Q: The target is a DUF2442 domain-containing protein from Bacillota: MQSWSRMDFGTGKIIFLDITQKEDMLQVEYPNGFLLDMGWYQDRYIIFVIHNFDWSHPVQQYETTETNQLPALLTEAVRLVEKESQSAGAN

The starting design is a 63-residue minibinder: NLNFNAKEIREAYLTQLRKAGVEAVLDKNGDVIILSEAGVAEDKKPAVTAFERYVERKLKAMQ

Here is the predicted structure of the unmutated complex.
């Protein structure tokens, strides 16, 4: 459980982190309008990768009922958001 | 880095709430008021909750 809270979020800036509450757990801002969000929603953990506040159409969404899968899913989410946020900034 | 002012955050919030099926308006102070979430699909409810949390934190951080 604590292991996911000590992960390297790369260029992300943690704006919320709470290992003591189940529902609202993590929010990380990334360049170019990207956001990584993780929480517990009734019966599962959900990790969102969001661009430009478009929560209705996430860039990607990961789900698990198992806490021990969170480090792996977060690793994948961070890899994706780092790639996407850097690509979106290229001109 | 997101450089949005409070008005822009509230407008983005209202826009995305309506896209998710939430009935919402602005009050006299420019704050978003939720009238109904009855139109929100069940699979979209976690996303609406996540956005509400994000907006609240962002606006608080601007004070």

Where do they meet?

A: The binder's second helix lies across the target's strands, meeting Tyr41, Ile46, Phe48 and Leu35, with acidic Glu23, Asp24 and Glu29 alongside. Both binder helices also reach a target loop carrying Phe53, Asp54, Trp55 and Ser56. Every structure and every change in binding here is computed rather than measured.

Q: What does K19L, in the binder's first helix, do?

A: Predicted binding stays about the same. Lys19 forms a salt bridge with target Asp54, whereas leucine only grazes target Ser56, so that charge pair seems dispensable. The starting sequence remains the working design.

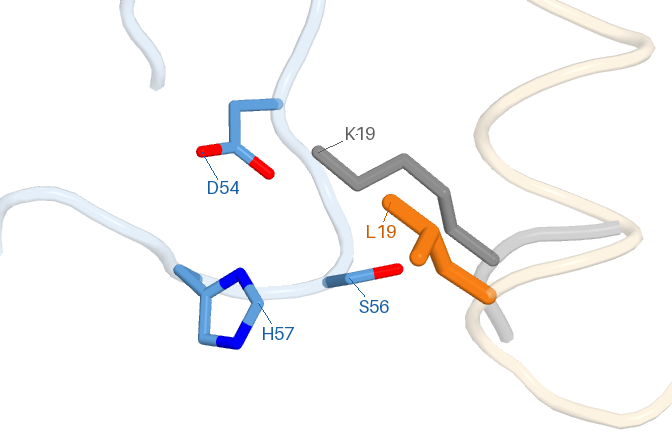
K19L near target Asp54, Ser56 and His57, with the old side chain gray, the new one orange and target residues blue. In every panel, a dashed line is a polar contact in that particular model; the text counts only contacts that most of the models share.

Q: And N1M, at the binder's N-terminus?

A: The modelled interaction is essentially unchanged. Asn1 has no steady partner, while methionine rests against target Gly33, and binder Ala50 picks up target Tyr41. These additions apparently count for little, and Asn1 stays.

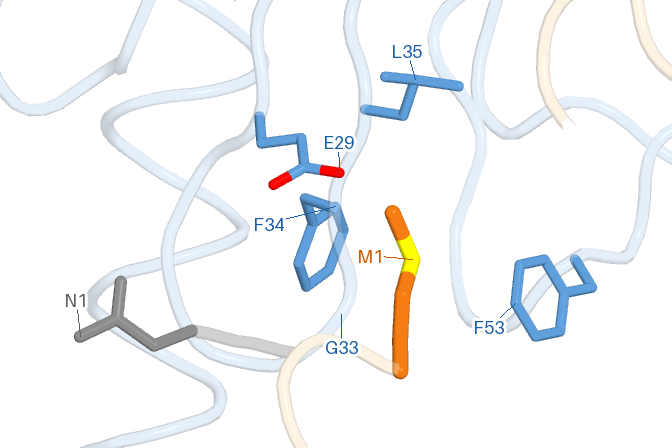
N1M near target Gly33, Phe34 and Leu35, with the old binder laid onto the new pose.

Q: How about F51L, in the second helix?

A: This design is predicted to bind better and becomes the working design. Leucine touches target Phe53 and Trp55, as phenylalanine does. Binder Ala47 loses target Trp55 and binder Tyr54 loses target Gln27, but binder Gln16 gains hydrogen bonds to the backbone of target Trp55 and Ser56. The smaller side chain may let the first helix settle against that loop.

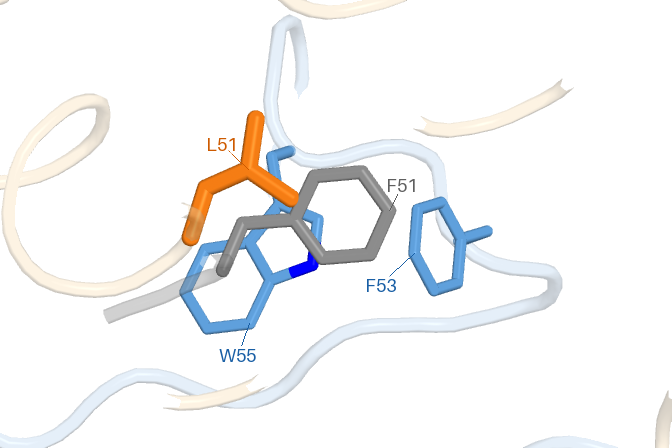
F51L with target Phe53 and Trp55.

Q: What happens with Y54Q, a turn further along?

A: The modelled interaction gets much weaker. Tyr54 lies against target Ile15, Leu35, Phe53 and Trp55 and hydrogen-bonds to Glu29. The glutamine variant cannot be placed reliably, so its contacts are unknown, but glutamine probably cannot replace the ring's broad nonpolar surface.

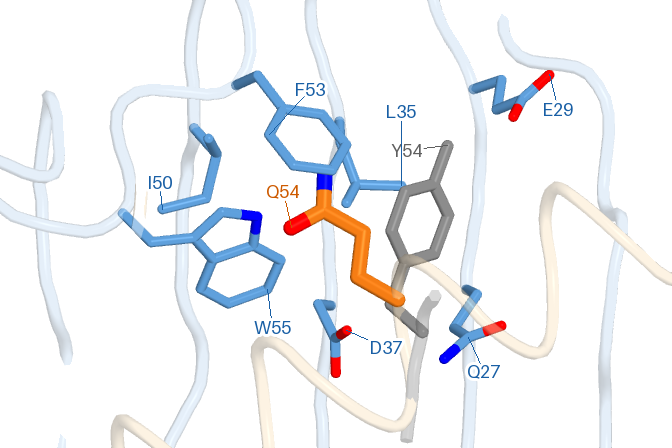
Y54Q laid onto the earlier design's pose, near target Glu29, Leu35, Phe53 and Trp55.

Q: And Q16K, in the first helix?

A: It is expected to hurt a great deal. Lysine still touches target Phe53 and Asp54, but loses glutamine's hydrogen bonds to target Trp55 and Ser56. An amide can both donate and accept hydrogen bonds, while lysine's amine only donates, which may explain the mismatch.

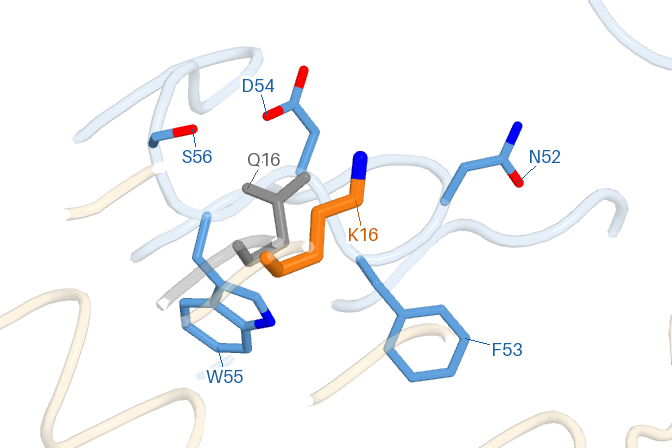
Q16K beside the target loop from Asn52 to Ser56.

Q: What does A47I do in the second helix?

A: The modelled interaction gets stronger, and the substitution joins F51L in the working design. Alanine reaches only target Phe48, whereas isoleucine also reaches Trp55 and Pro58. It plausibly fills nonpolar space that a methyl group leaves open.

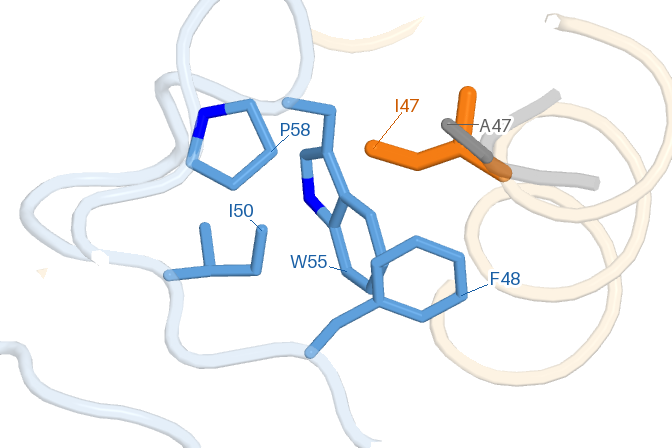
A47I among target Phe48, Ile50, Trp55 and Pro58.

Q: What about I47L at that same position?

A: That design is predicted to bind worse. Leucine meets the same target residues, Phe48, Trp55 and Pro58, so the contacts don't explain the drop. Isoleucine's branching may simply fit the space more closely.

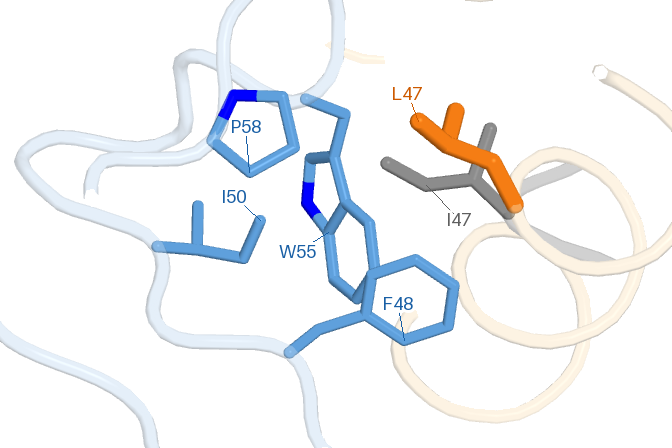
I47L with target Phe48, Ile50, Trp55 and Pro58.

Q: How does Y13L fare in the first helix?

A: It is expected to hurt. Tyr13 rests against target Phe53, which leucine hardly reaches, and binder Gln16 loses its packing against target Trp55. The longer aromatic side chain seems to help seat this helix.

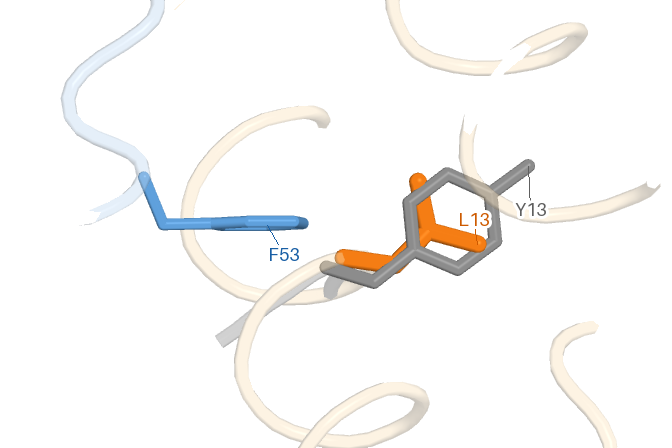
Y13L beside target Phe53.

Q: And its neighbor, A12I?

A: The modelled interaction weakens. Isoleucine keeps alanine's contact with target Phe53, but binder Tyr13 and Leu51 both lose theirs, and binder Gln16 no longer packs against target Trp55. Extra bulk here may crowd out the other residues sharing the Phe53 ring.

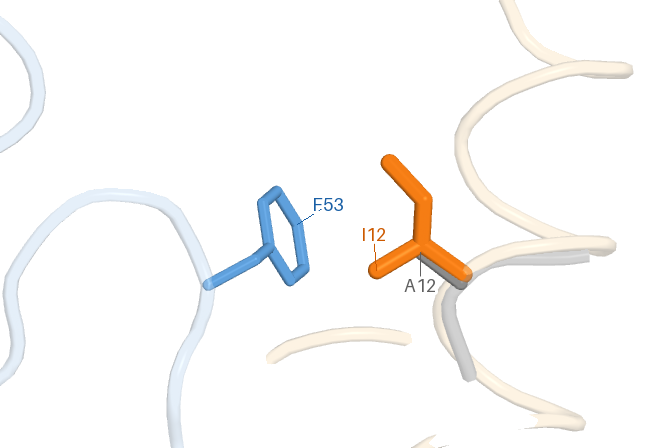
A12I beside target Phe53.

Q: What about A50V, in the second helix?

A: This design is predicted to bind far worse. Alanine sits against target Phe48 and Trp55, and valine keeps both while also meeting Asp37. Binder Gln16 again loses its packing against target Trp55. The space is probably too tight for valine, which also brings a nonpolar group up to a charged one.

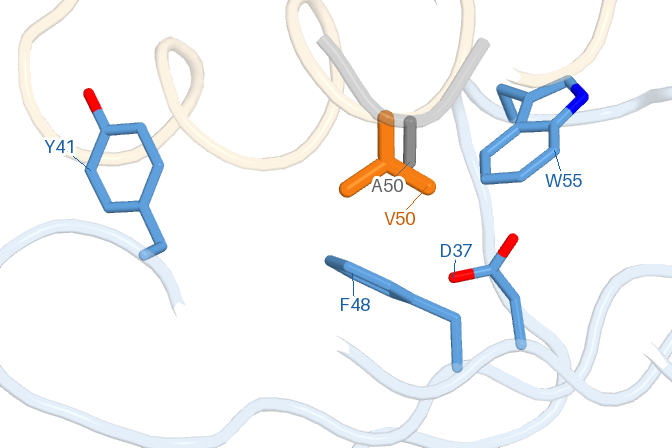
A50V among target Asp37, Tyr41, Phe48 and Trp55.

Q: Back at binder position 47, what does I47F do?

A: It is expected to hurt badly. Phenylalanine keeps target Trp55 and touches Ser56, but gives up Phe48 and Pro58, while binder Arg57 loses its hydrogen bond to target Gln27. The ring appears too large for the space isoleucine occupies.

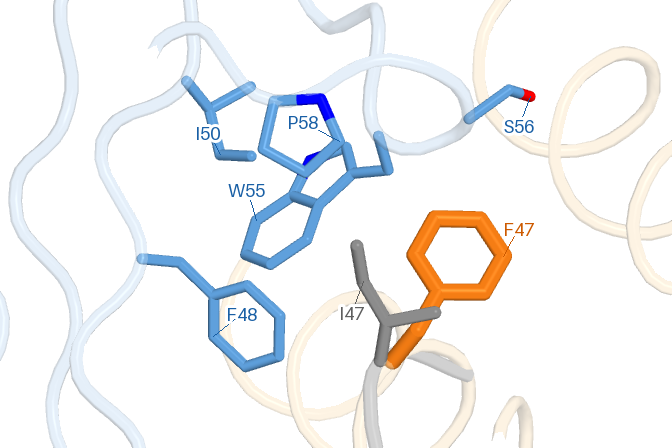
I47F with target Phe48, Trp55, Ser56 and Pro58.

Q: And Q16E, in the first helix?

A: Predicted binding is about level, so Gln16 stays. Glutamate loses the hydrogen bond to the backbone of target Phe53 and sits near the like charge of Asp54, yet keeps the bonds to target Trp55 and Ser56. Set beside lysine, this suggests that accepting those hydrogen bonds matters more than charge.

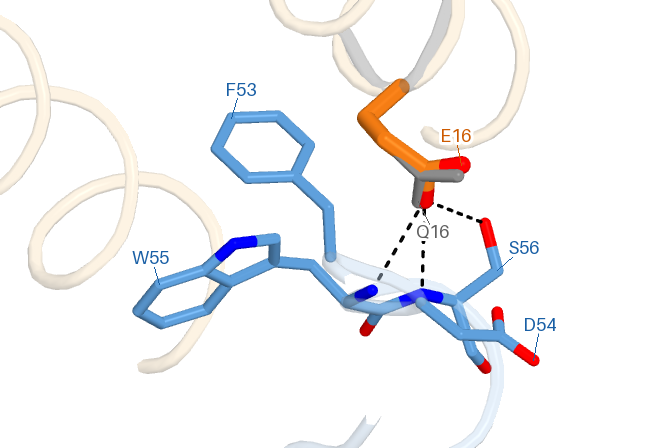
Q16E with target Phe53, Asp54, Trp55 and Ser56.

Q: What happens with R53L, in the second helix?

A: The design is predicted to bind better, and R53L enters the working design. Arginine's salt bridge with target Glu23 goes, but leucine lies against both Glu23 and Asp24. Binder Thr49 also gains target Glu23, and binder Leu2 gains target Gly33. Closer packing may outweigh a salt bridge that has to compete with water.

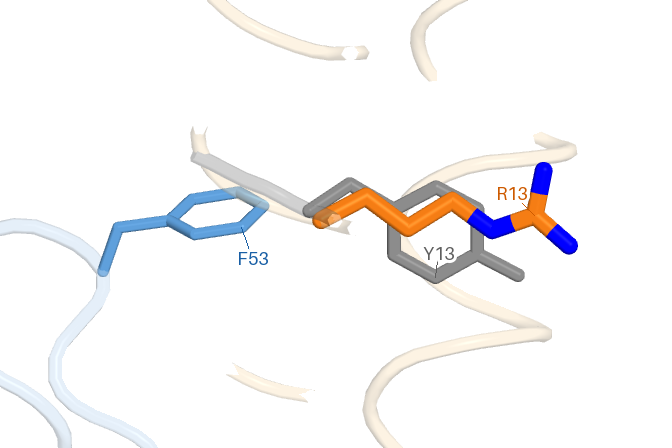
R53L beside target Glu23 and Asp24.

Q: And Y54A, next door?

A: The modelled interaction becomes far weaker, and no dependable bound arrangement emerges. Alanine lacks both the ring that covers target Ile15, Leu35, Phe53 and Trp55 and the hydroxyl that bonds to Glu29. Together with Y54Q, this points to binder Tyr54 as an anchor.

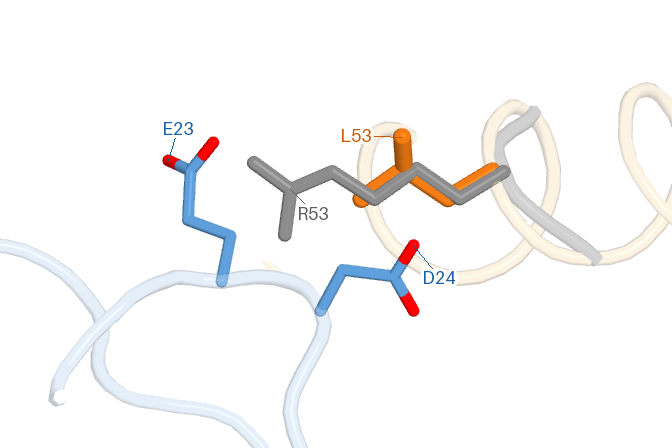

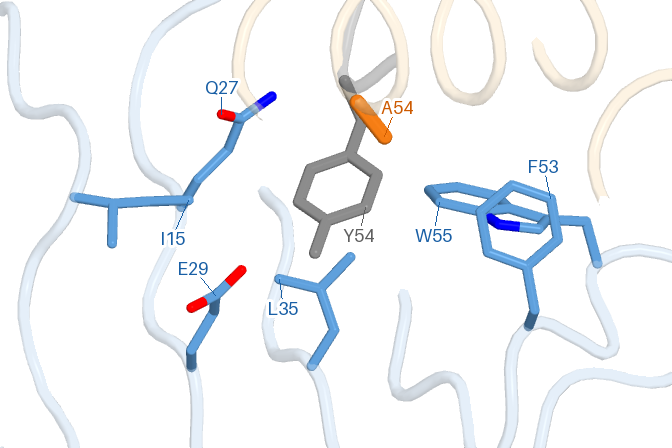

Y54A laid onto the earlier design's pose, near target Ile15, Glu29, Leu35, Phe53 and Trp55.

Q: What does P46L do, early in the second helix?

A: It is expected to hurt severely. Proline nestles against target Tyr41 and Ile46, while the leucine variant's position on the target is too uncertain to read contacts from. Proline's compact ring may provide both a close fit and a well-defined start to the helix.

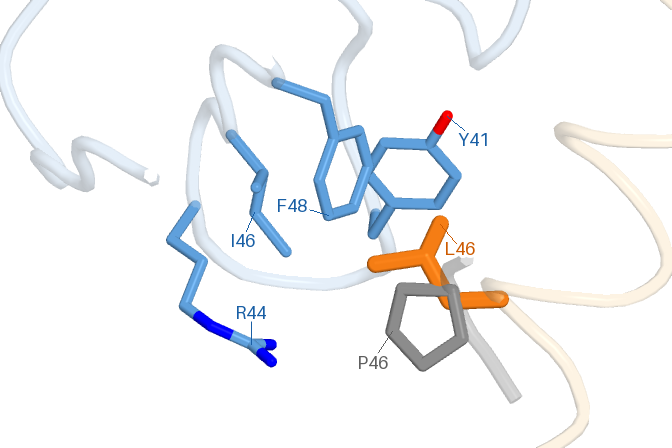
P46L laid onto the earlier design's pose, near target Tyr41, Arg44, Ile46 and Phe48.

Q: How about N1Y, at the N-terminus?

A: Predicted binding gets worse. In the working design, Asn1 has a backbone hydrogen bond to target Tyr30. Tyrosine keeps it, adds one to the backbone of target Thr11, and touches target Lys13, Glu29, Tyr30 and Pro31. These extra contacts leave the decline unexplained.

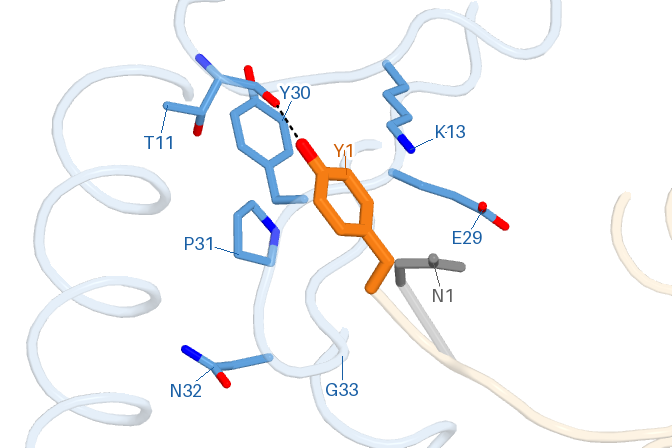
N1Y near target Thr11, Lys13, Glu29, Tyr30 and Pro31.

Q: And L51I, in the second helix?

A: This design is predicted to bind much worse. Isoleucine still meets target Phe53 and Trp55, but binder Ile47 loses target Pro58. That is a small visible change for so large an effect, though branching next to the backbone may disturb how the helix sits.

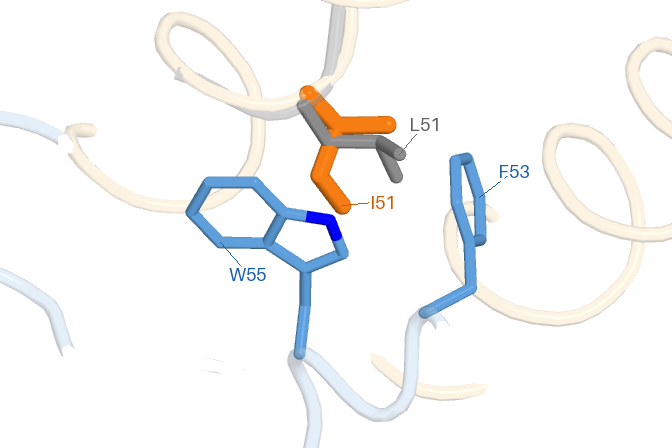
L51I with target Phe53 and Trp55.

Q: Which design comes out best overall?

A: The one carrying F51L, A47I and R53L, which is predicted to bind far better than the start: NLNFNAKEIREAYLTQLRKAGVEAVLDKNGDVIILSEAGVAEDKKPIVTALELYVERKLKAMQ

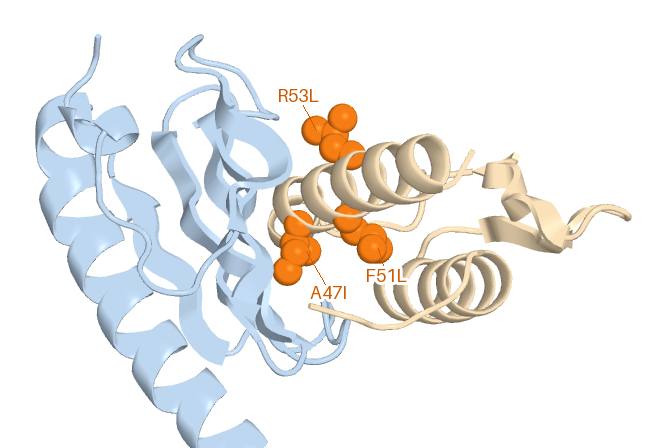
The whole final complex, with the target pale blue, the binder pale orange and the side chains of binder Ile47, Leu51 and Leu53 as orange spheres.

Q: So what does this target want from a binder?

A: The predictions favor a closely fitted, largely nonpolar face on the second helix. Binder Tyr54 spans the target's strands and loop while bonding to Glu29, Pro46 meets target Tyr41 and Ile46, and a small Ala50 sits against target Phe48 and Trp55. Shape matters, with isoleucine preferred at binder position 47 and leucine at 51. At binder position 53, leucine is favored over arginine despite the acidic neighbors. Binder Arg57 and Lys58 pair with target Asp24 and Glu29, though no substitution tests them.

On the first helix, the predictions favor a small Ala12 and an aromatic Tyr13 around target Phe53, plus glutamine or glutamate at position 16 to hydrogen-bond with the target loop. They argue against removing the binder's rings at 13, 46 or 54, adding bulk at 1, 12 or 50, and placing phenylalanine at 47, isoleucine at 51 or lysine at 16.